# A nanobody against a WXG100 helix and strand

The surface covered by the nanobody had two parts: a long helical face and an extended stretch at the target's N-terminus. The target was a WXG100 family type VII secretion protein from unclassified Lachnospiraceae.

Target sequence: MSQFNVTTGTLRNKLQELQKDCKQLENKKQELEREEKALSAKWDGKAKAAFDANFQKDIQKIQQFITGIHEYEKALEKIIAAYEQAEAHNIATAAH

Starting nanobody: QVQLVESGGGLVQAGGSLRLSCAASGSISISLNMGWYRQAPGKERELVAAIFGERFKNYADSVKGRFTISRDNAKNTVYLQMNSLKPEDTAVYYCNFEIADTSGGTITIYDYWGKGTPVTVSS

Here is the predicted structure of the unmutated complex.
């Protein structure tokens, strides 16, 4: 059983940081793709084909990682919303 | 308390297909990771496939291209479509759910396991 003692404010700050970092990673991925295209256009032959194949494998790994981050962001949003809903209920119940 | 009920196992010939299902019942808050593990006689339990959220899927190298994991959040069910089965896929298959509970001002992550469903692939 895992348990965290955090505020929703702290969780929202962490979520914002994650979203910002993920956006930067997405931008860097796109820059790499553009640079690989430009570099690959200057090549001929077998070395080009091998380079392009390896690059595509590495880019797919980066995309998989970005997808995971997005799913983690969605999970955090759900947890924060559930926290806030439960907290509002507890406050309303205690007022009676 | 969450209970996991597995189904879809059995005996099948090599090259055949099976679809495993694992349904969760009880009080379920937020389902995070769902997965399938397997254990053959004399071996350690190993990950077969896992899905986090809707799109983040992982597969063991030995099953990539042959097995597909999916989930139905409305039914709290995870599936494993197993195609092109081989004798080395013979094992007991276990489902696993990670569930977050946010009641009481804390976040608790519970780890639930099914009892397992045997799969036998004959040559």
């Amino acid at each position: 059983m895992s348990q965290f003692n955090v505020t929703t404010g702290t969780l929202r700050n962490k979520l914002q940081e994650l979203q910002k970092d993920c956006k930067q990673l997405e931008n860097k991925k796109q820059e790499l793709e553009r640079e690989e295209k430009a570099l690959s256009a200057k090549w001929d032959g077998k070395a080009k084909a091998a380079f392009d194949a390896n690059f595509q494998k590495d880019i797919q790994k980066i995309q998989q990682f970005i997808t995971g981050i997005h799913e983690y962001e969605k999970a955090l949003e759900k947890i924060i919303a559930a926290y806030e809903q439960a907290e509002a209920h507890n406050i309303a119940t205690a007022a009676h | 308390q969450v209970q996991l009920v597995e189904s879809g196992g059995g005996l099948v010939q090599a090259g055949g297909s099976l679809r495993l299902s694992c349904a969760a019942s009880g009080s379920i808050s937020i389902s995070l990771n769902m997965g399938w593990y397997r254990q053959a006689p004399g071996k350690e339990r190993e990950l077969v496939a896992a899905i986090f959220g809707e799109r983040f899927k992982n597969y063991a190298d030995s099953v990539k291209g042959r097995f597909t994991i999916s989930r139905d959040n409305a039914k709290n069910t995870v599936y494993l479509q197993m195609n092109s089965l081989k004798p080395e896929d013979t094992a007991v298959y276990y489902c696993n759910f990670e569930i977050a509970d946010t009641s009481g001002g804390t976040i608790t992550i519970y780890d639930y396991w099914g009892k397992g469903t045997p799969v036998t692939v004959s040559s």

Numbering ran sequentially along each chain, without an antibody scheme. Nothing was measured in the laboratory: structures were predicted, and each effect was judged from a computed score for the interface.

At the start, the binder's CDR1 and CDR2 loops lay along the helix from target T67 to I79. CDR3 reached target Y83 and paired its backbone with the N-terminal strand. Each design made replacements in the best binder so far, the parent sequence.

## CDR2 on the helical face

The first design, R55S/K57T/T102I, was predicted to diminish binding. In the parent, R55 had formed a salt bridge with target E71, K57 had grazed target Q64, and T102 in CDR3 had rested on target A82 and Y83. Serine could not keep that bridge, but with no reliable pose and three replacements, the cause stayed open.

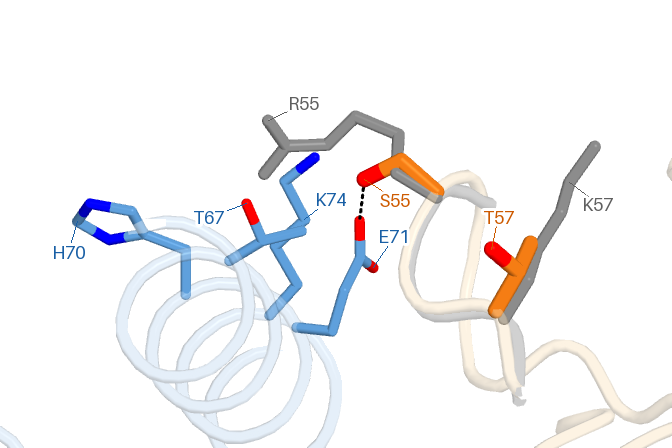
R55S and K57T near target T67, E71 and K74, with old side chains gray, new ones orange and target residues blue. In every panel, a dashed line is a polar contact in that particular model; only those that persist from model to model count as bonds in the text.

With G53L/F56L, the modelled interaction got much weaker. G53 had sat just beside target E71, while the F56 ring lay on target G68 and E71. A glycine leaves an open patch on a helix that a flat ring can cover. Leucine may have covered it poorly, or crowded position 53, though no dependable pose emerged.

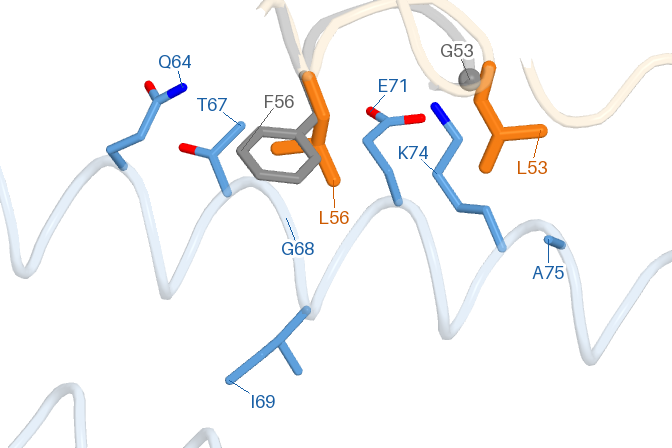
G53L and F56L laid onto the earlier pose, near target G68 and E71.

## CDR3 between helix and strand

For T102V/G104P, the predicted effect was positive. Valine kept threonine's contacts with target A82 and Y83, offering those hydrophobic surfaces a methyl in place of a hydroxyl. Proline reached target A86 and N90, where glycine had made no steady contact, and may have stiffened the loop. Nearby, the G105 backbone gained a hydrogen bond to target E87, and T106 gained one to target N5. This design became the parent sequence.

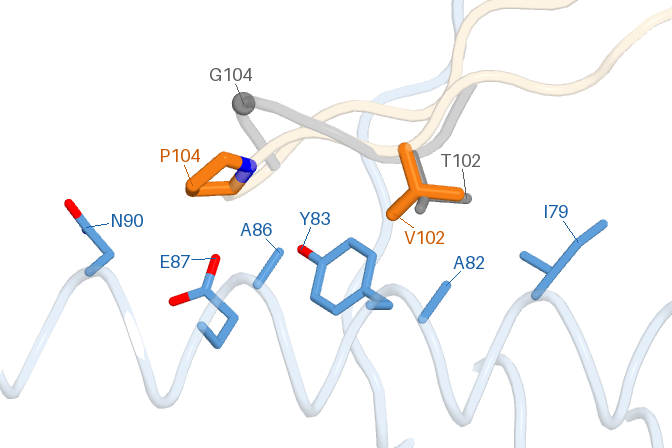
T102V and G104P beside target A82, Y83, A86 and N90.

T106E/I109L/D111L was inferior by the score. Glutamate traded the hydrogen bond to target N5 for one to target Q3. L109 kept the backbone pairing with target S2 but lost isoleucine's packing on target F4, and neither residue at 111 made steady contact. The strand seemingly fitted less closely.

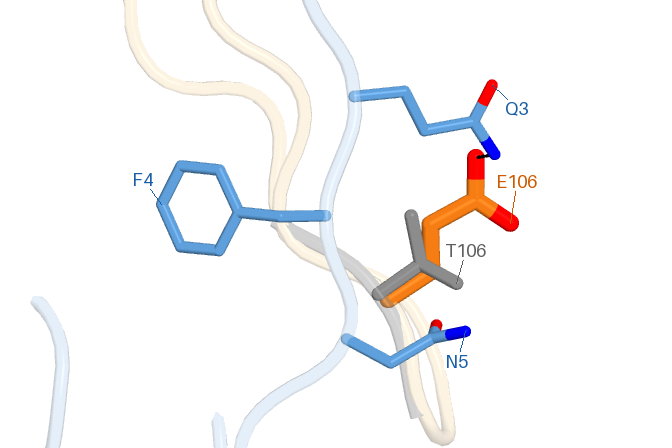
T106E beside target Q3, F4 and N5.

## Side chains along the helix and strand

E54I/F56L was expected to be a far weaker binder. In CDR2, E54 had formed a salt bridge with target K74, which isoleucine could not do, and the ring over target G68 was again removed. No credible pose separated the two effects.

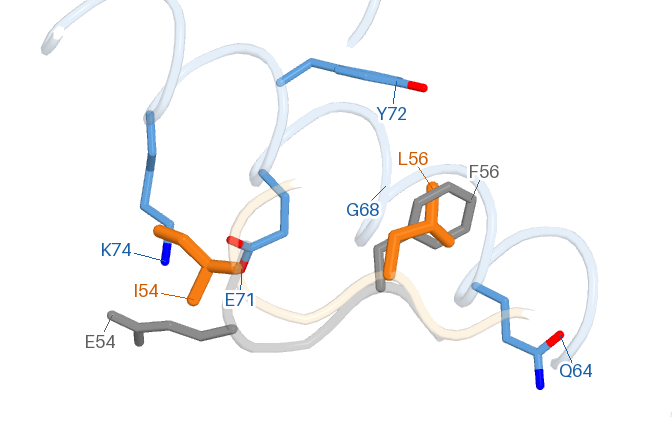
E54I and F56L laid onto the earlier pose, near target G68, E71 and K74.

The predicted effect of L32I/T106E/D111L was strongly negative. L32 in CDR1 had only brushed target A75, T106 had bonded to target N5, and D111 had no steady partner. Both designs carrying T106E/D111L had now fallen behind, but this one gave no trustworthy pose to explain its larger drop.

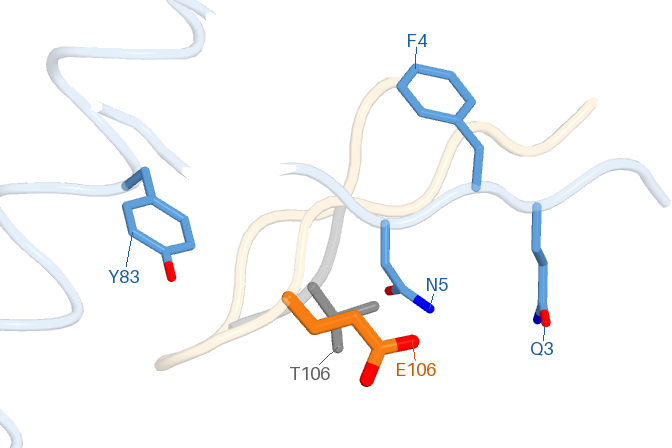
T106E near target Q3, N5 and Y83.

A100E/I107M was predicted to diminish binding sharply, and its placement was uncertain. A100 had touched target I79, while I107 had nestled among target V6, I79 and Y83, linking strand and helix. A charge beside this hydrophobic cluster was plausibly costly, as was exchanging a branched side chain for flexible methionine.

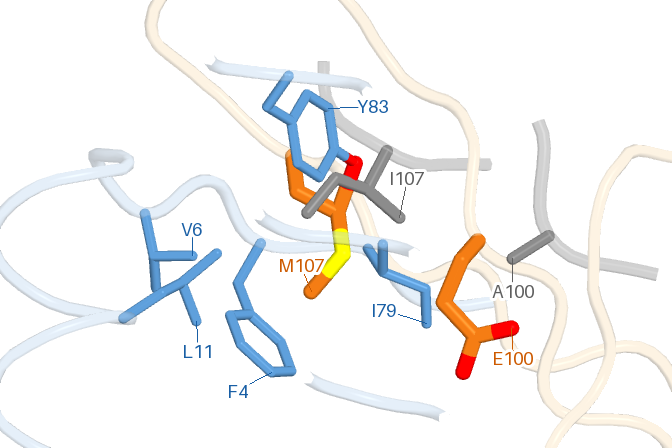
A100E and I107M near target V6, I79 and Y83.

F56R/V102Y/P104T was also far inferior by the score. It changed three packing residues at once: the ring on target G68, the valine on target A82 and Y83, and the proline on target A86 and N90. Charge, bulk or a looser loop could each have mattered, and the model found no convincing pose.

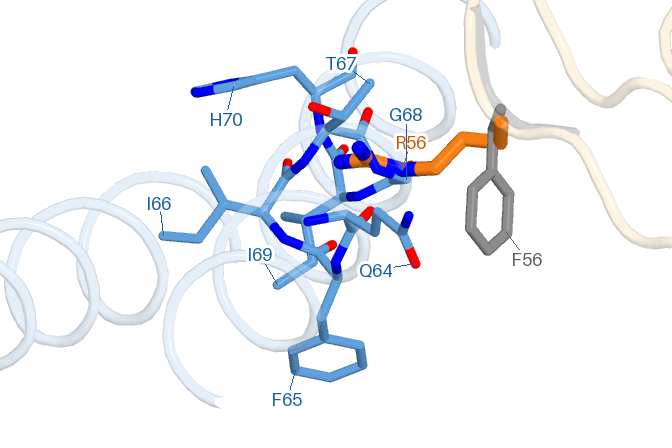
F56R laid onto the earlier pose, near target Q64, T67 and G68.

## The patch around target Y72 and the strand's edge

With F52I/Y110G/D111L, the modelled interaction got stronger. The smaller I52 kept target E71 and Y72 but released target A75, and binder L32 settled onto target Y72, A75 and L76. Glycine gave up tyrosine's packing on target M1, while L111 now paired its backbone with target S2, formerly the partner of I109. This suggested that the strand pairing had slid along.

The gain came despite losing the salt bridge from E54 to target K74. Since D111L had appeared in two poorer designs, its value probably depended on its neighbours. All three replacements were carried forward.

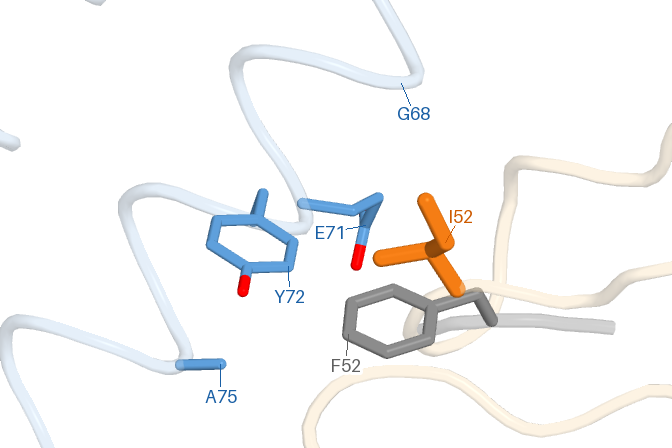
F52I beside target E71, Y72 and A75.

S31T/L32Q/G110Y was expected to be a much weaker binder. The pose shifted: polar Q32 lay on target I79 and Y83, leaving leucine's patch at target Y72, A75 and L76. T31 lost serine's faint contact with target A75, and the restored Y110 returned to target M1. Losing the hydrophobic anchor was a plausible cause, though the tyrosine may also have disturbed the strand.

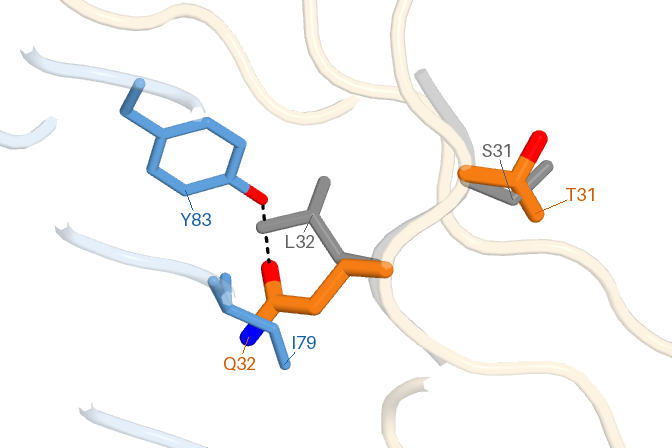
S31T and L32Q near target I79 and Y83, with the old binder laid onto the new pose.

The predicted effect of I52V/G53A was negative. Valine still touched target E71 and Y72, and alanine pressed more closely on E71 than glycine had. However, L32 lost target L76, and the E54 backbone lost its bond to target E71. Small size changes apparently reseated the loops, and a new salt bridge from E54 to target K78 did not compensate.

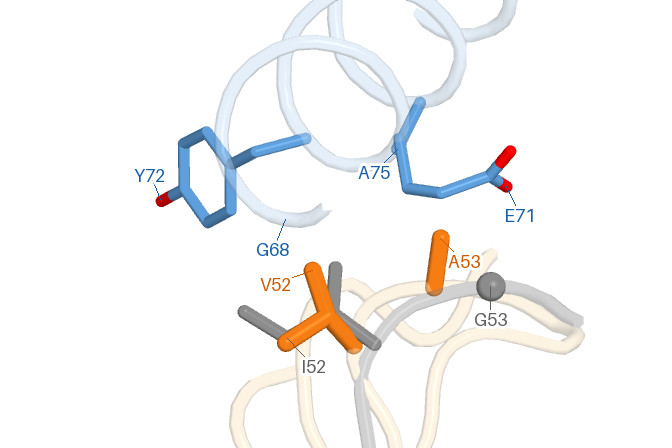
I52V and G53A beside target G68, E71 and Y72.

G105L/G110L made the modelled interaction far weaker. The G105 backbone had bonded to target E87, and G110 had skimmed target S2 and Q3. Glycine permits tight approaches and unusual backbone angles, either of which CDR3 may have needed, but no reliable pose was available to check.

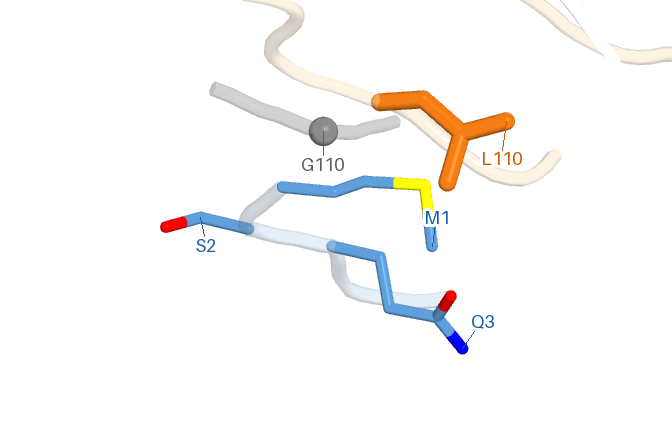
G110L near target M1, S2 and Q3.

## The rim of the helix and the CDR3 backbone

I30V/R55S/I99V was predicted to boost binding. In CDR1, V30 kept isoleucine's contacts with target K78 and I79 and added target A75, while position 99 remained without steady contact. S55 surrendered the salt bridge to target E71, but also removed a positive charge near target K74. Meanwhile, I52 reached target G68, F56 regained target E71, and E54 bridged to target K78.

R55S had also been in the first design, so arginine's bridge was evidently dispensable at least in this setting. The trio entered the parent sequence.

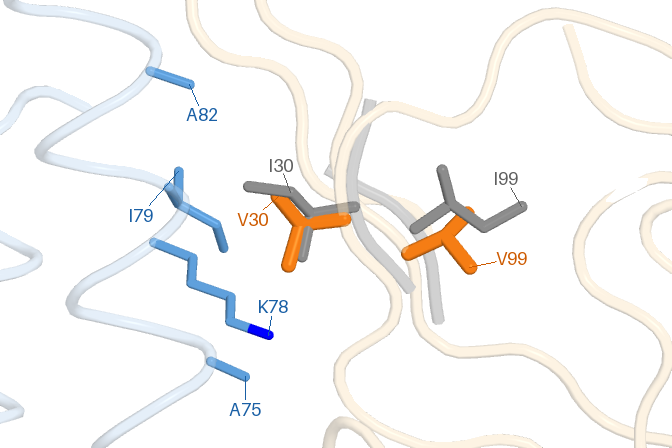
I30V and I99V, with target A75, K78, I79 and A82.

S55D/I109R was far inferior by the score. Aspartate lost serine's light touch on target E71, possibly through charge repulsion. R109 kept isoleucine's backbone pairing with target F4 and packing on target V6, and even added a hydrogen bond to target Y72. The contacts alone did not explain the drop, although a charge in this hydrophobic seam may have been costly.

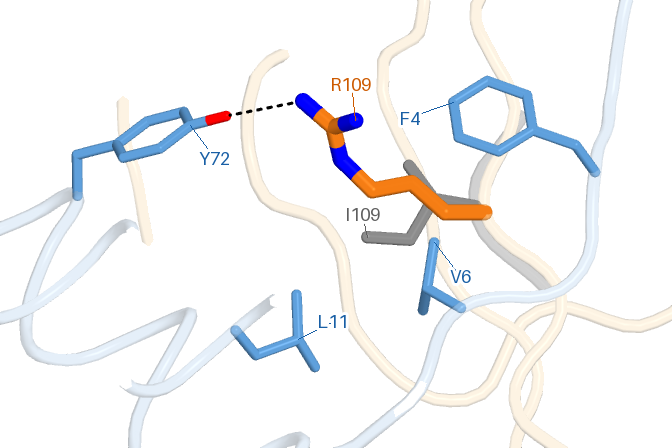
I109R among target F4, V6, L11 and Y72.

For A100P/P104L/L111T, the predicted effect was strongly negative. P100 still touched target I79, but L104 lost proline's contact with target N90, and T111 lost the backbone pairing with target S2. The pose shifted, pulling V30 off target A75 and K78. Moving a proline within CDR3 may have reshaped the loop.

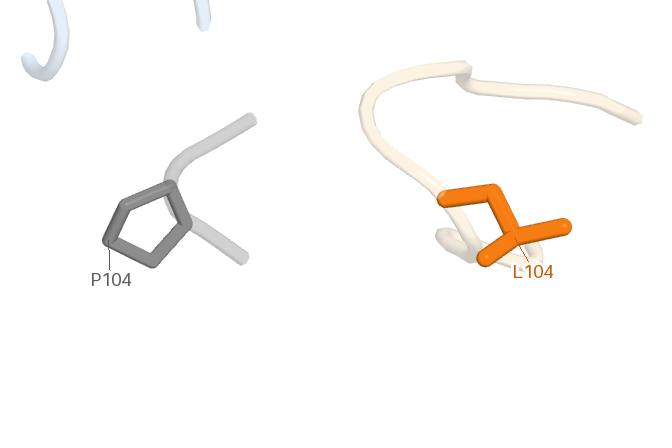
P104L, with the old binder laid onto the new pose and no target residue close enough to draw.

V30Y/F56H/G105E was expected to be a weaker binder. Tyrosine traded valine's contact with target A75 for target A82. Histidine kept phenylalanine's packing from target Q64 to E71 and added a hydrogen bond to the Q64 backbone. E105 lost glycine's backbone bond to target E87, a likely liability with two acids brought near each other.

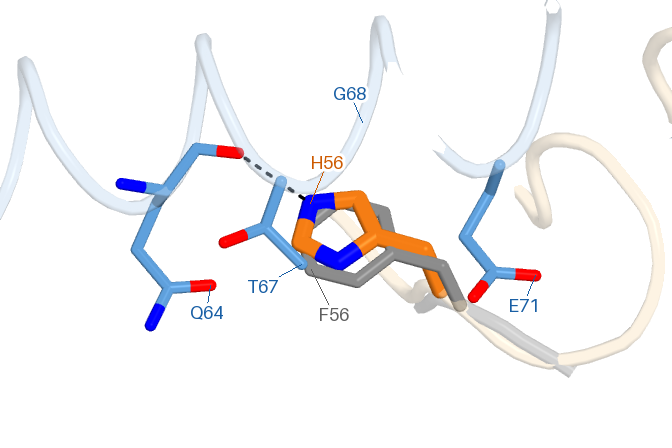
F56H against target Q64, T67, G68 and E71.

L32I/S55I was predicted to diminish binding. I32 kept target Y72, A75 and I79 but fell short of L76, which leucine had reached. I55 packed on target E71 and bonded to it through its backbone, more than serine had done, yet I52 lost target G68. Added contact at the rim seemingly failed to offset a poorer central fit.

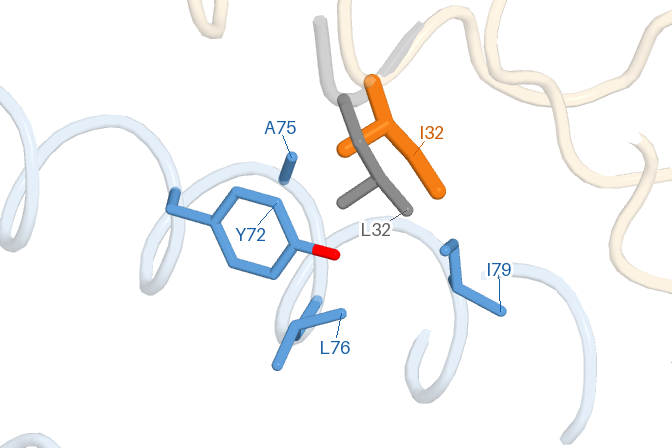
L32I beside target Y72, A75, L76 and I79.

With A100P/P104Q/G105P, the modelled interaction got much weaker. The parent residues had met target I79, N90 and E87, respectively. Proline restricts the backbone and has no amide hydrogen to donate, so the CDR3 turn may have been disrupted, though no dependable pose confirmed it.

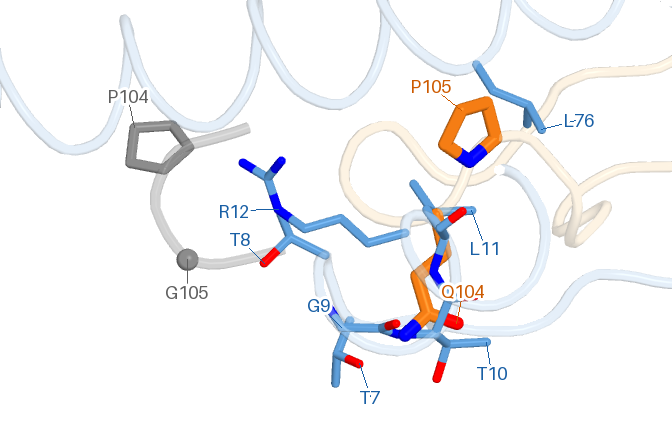
P104Q and G105P laid onto the earlier pose, with target T7, T8, L11 and L76.

## The whole interface

The best design carried I30V/F52I/R55S/I99V/T102V/G104P/Y110G/D111L. It was far superior to the start by the score, although its predicted interface was only moderately confident.

Final nanobody: QVQLVESGGGLVQAGGSLRLSCAASGSISVSLNMGWYRQAPGKERELVAAIIGESFKNYADSVKGRFTISRDNAKNTVYLQMNSLKPEDTAVYYCNFEVADVSPGTITIGLYWGKGTPVTVSS

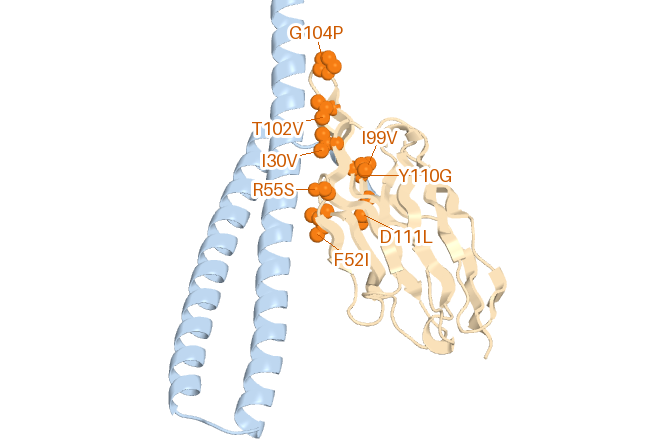
The final complex, with the target pale blue, the binder pale orange and side chains that differ from the start as orange spheres.

Because replacements always came in groups, each preference was an inference. Along the helix, the predictions favored compact hydrophobic binder residues: V30 on target A75, K78 and I79, L32 reaching target L76, I52 on target Y72, and A100 and V102 on target I79 to Y83. They also favored the F56 ring over target G68, with G53 and a small, neutral S55 nearby, and an acidic E54 facing target K78.

In CDR3, the predictions favored a P104 and G105 turn near target E87 and N90. Binder I107, I109 and L111 paired their backbones with target V6, F4 and S2, with the two isoleucines packing into the hydrophobic seam and glycine at 110. The patterns to avoid, by these predictions, were polar or charged side chains at binder 32, 100 or 109, loss of phenylalanine at 56, proline at 100, and any residue tried in place of the glycines at 53, 105 and 110.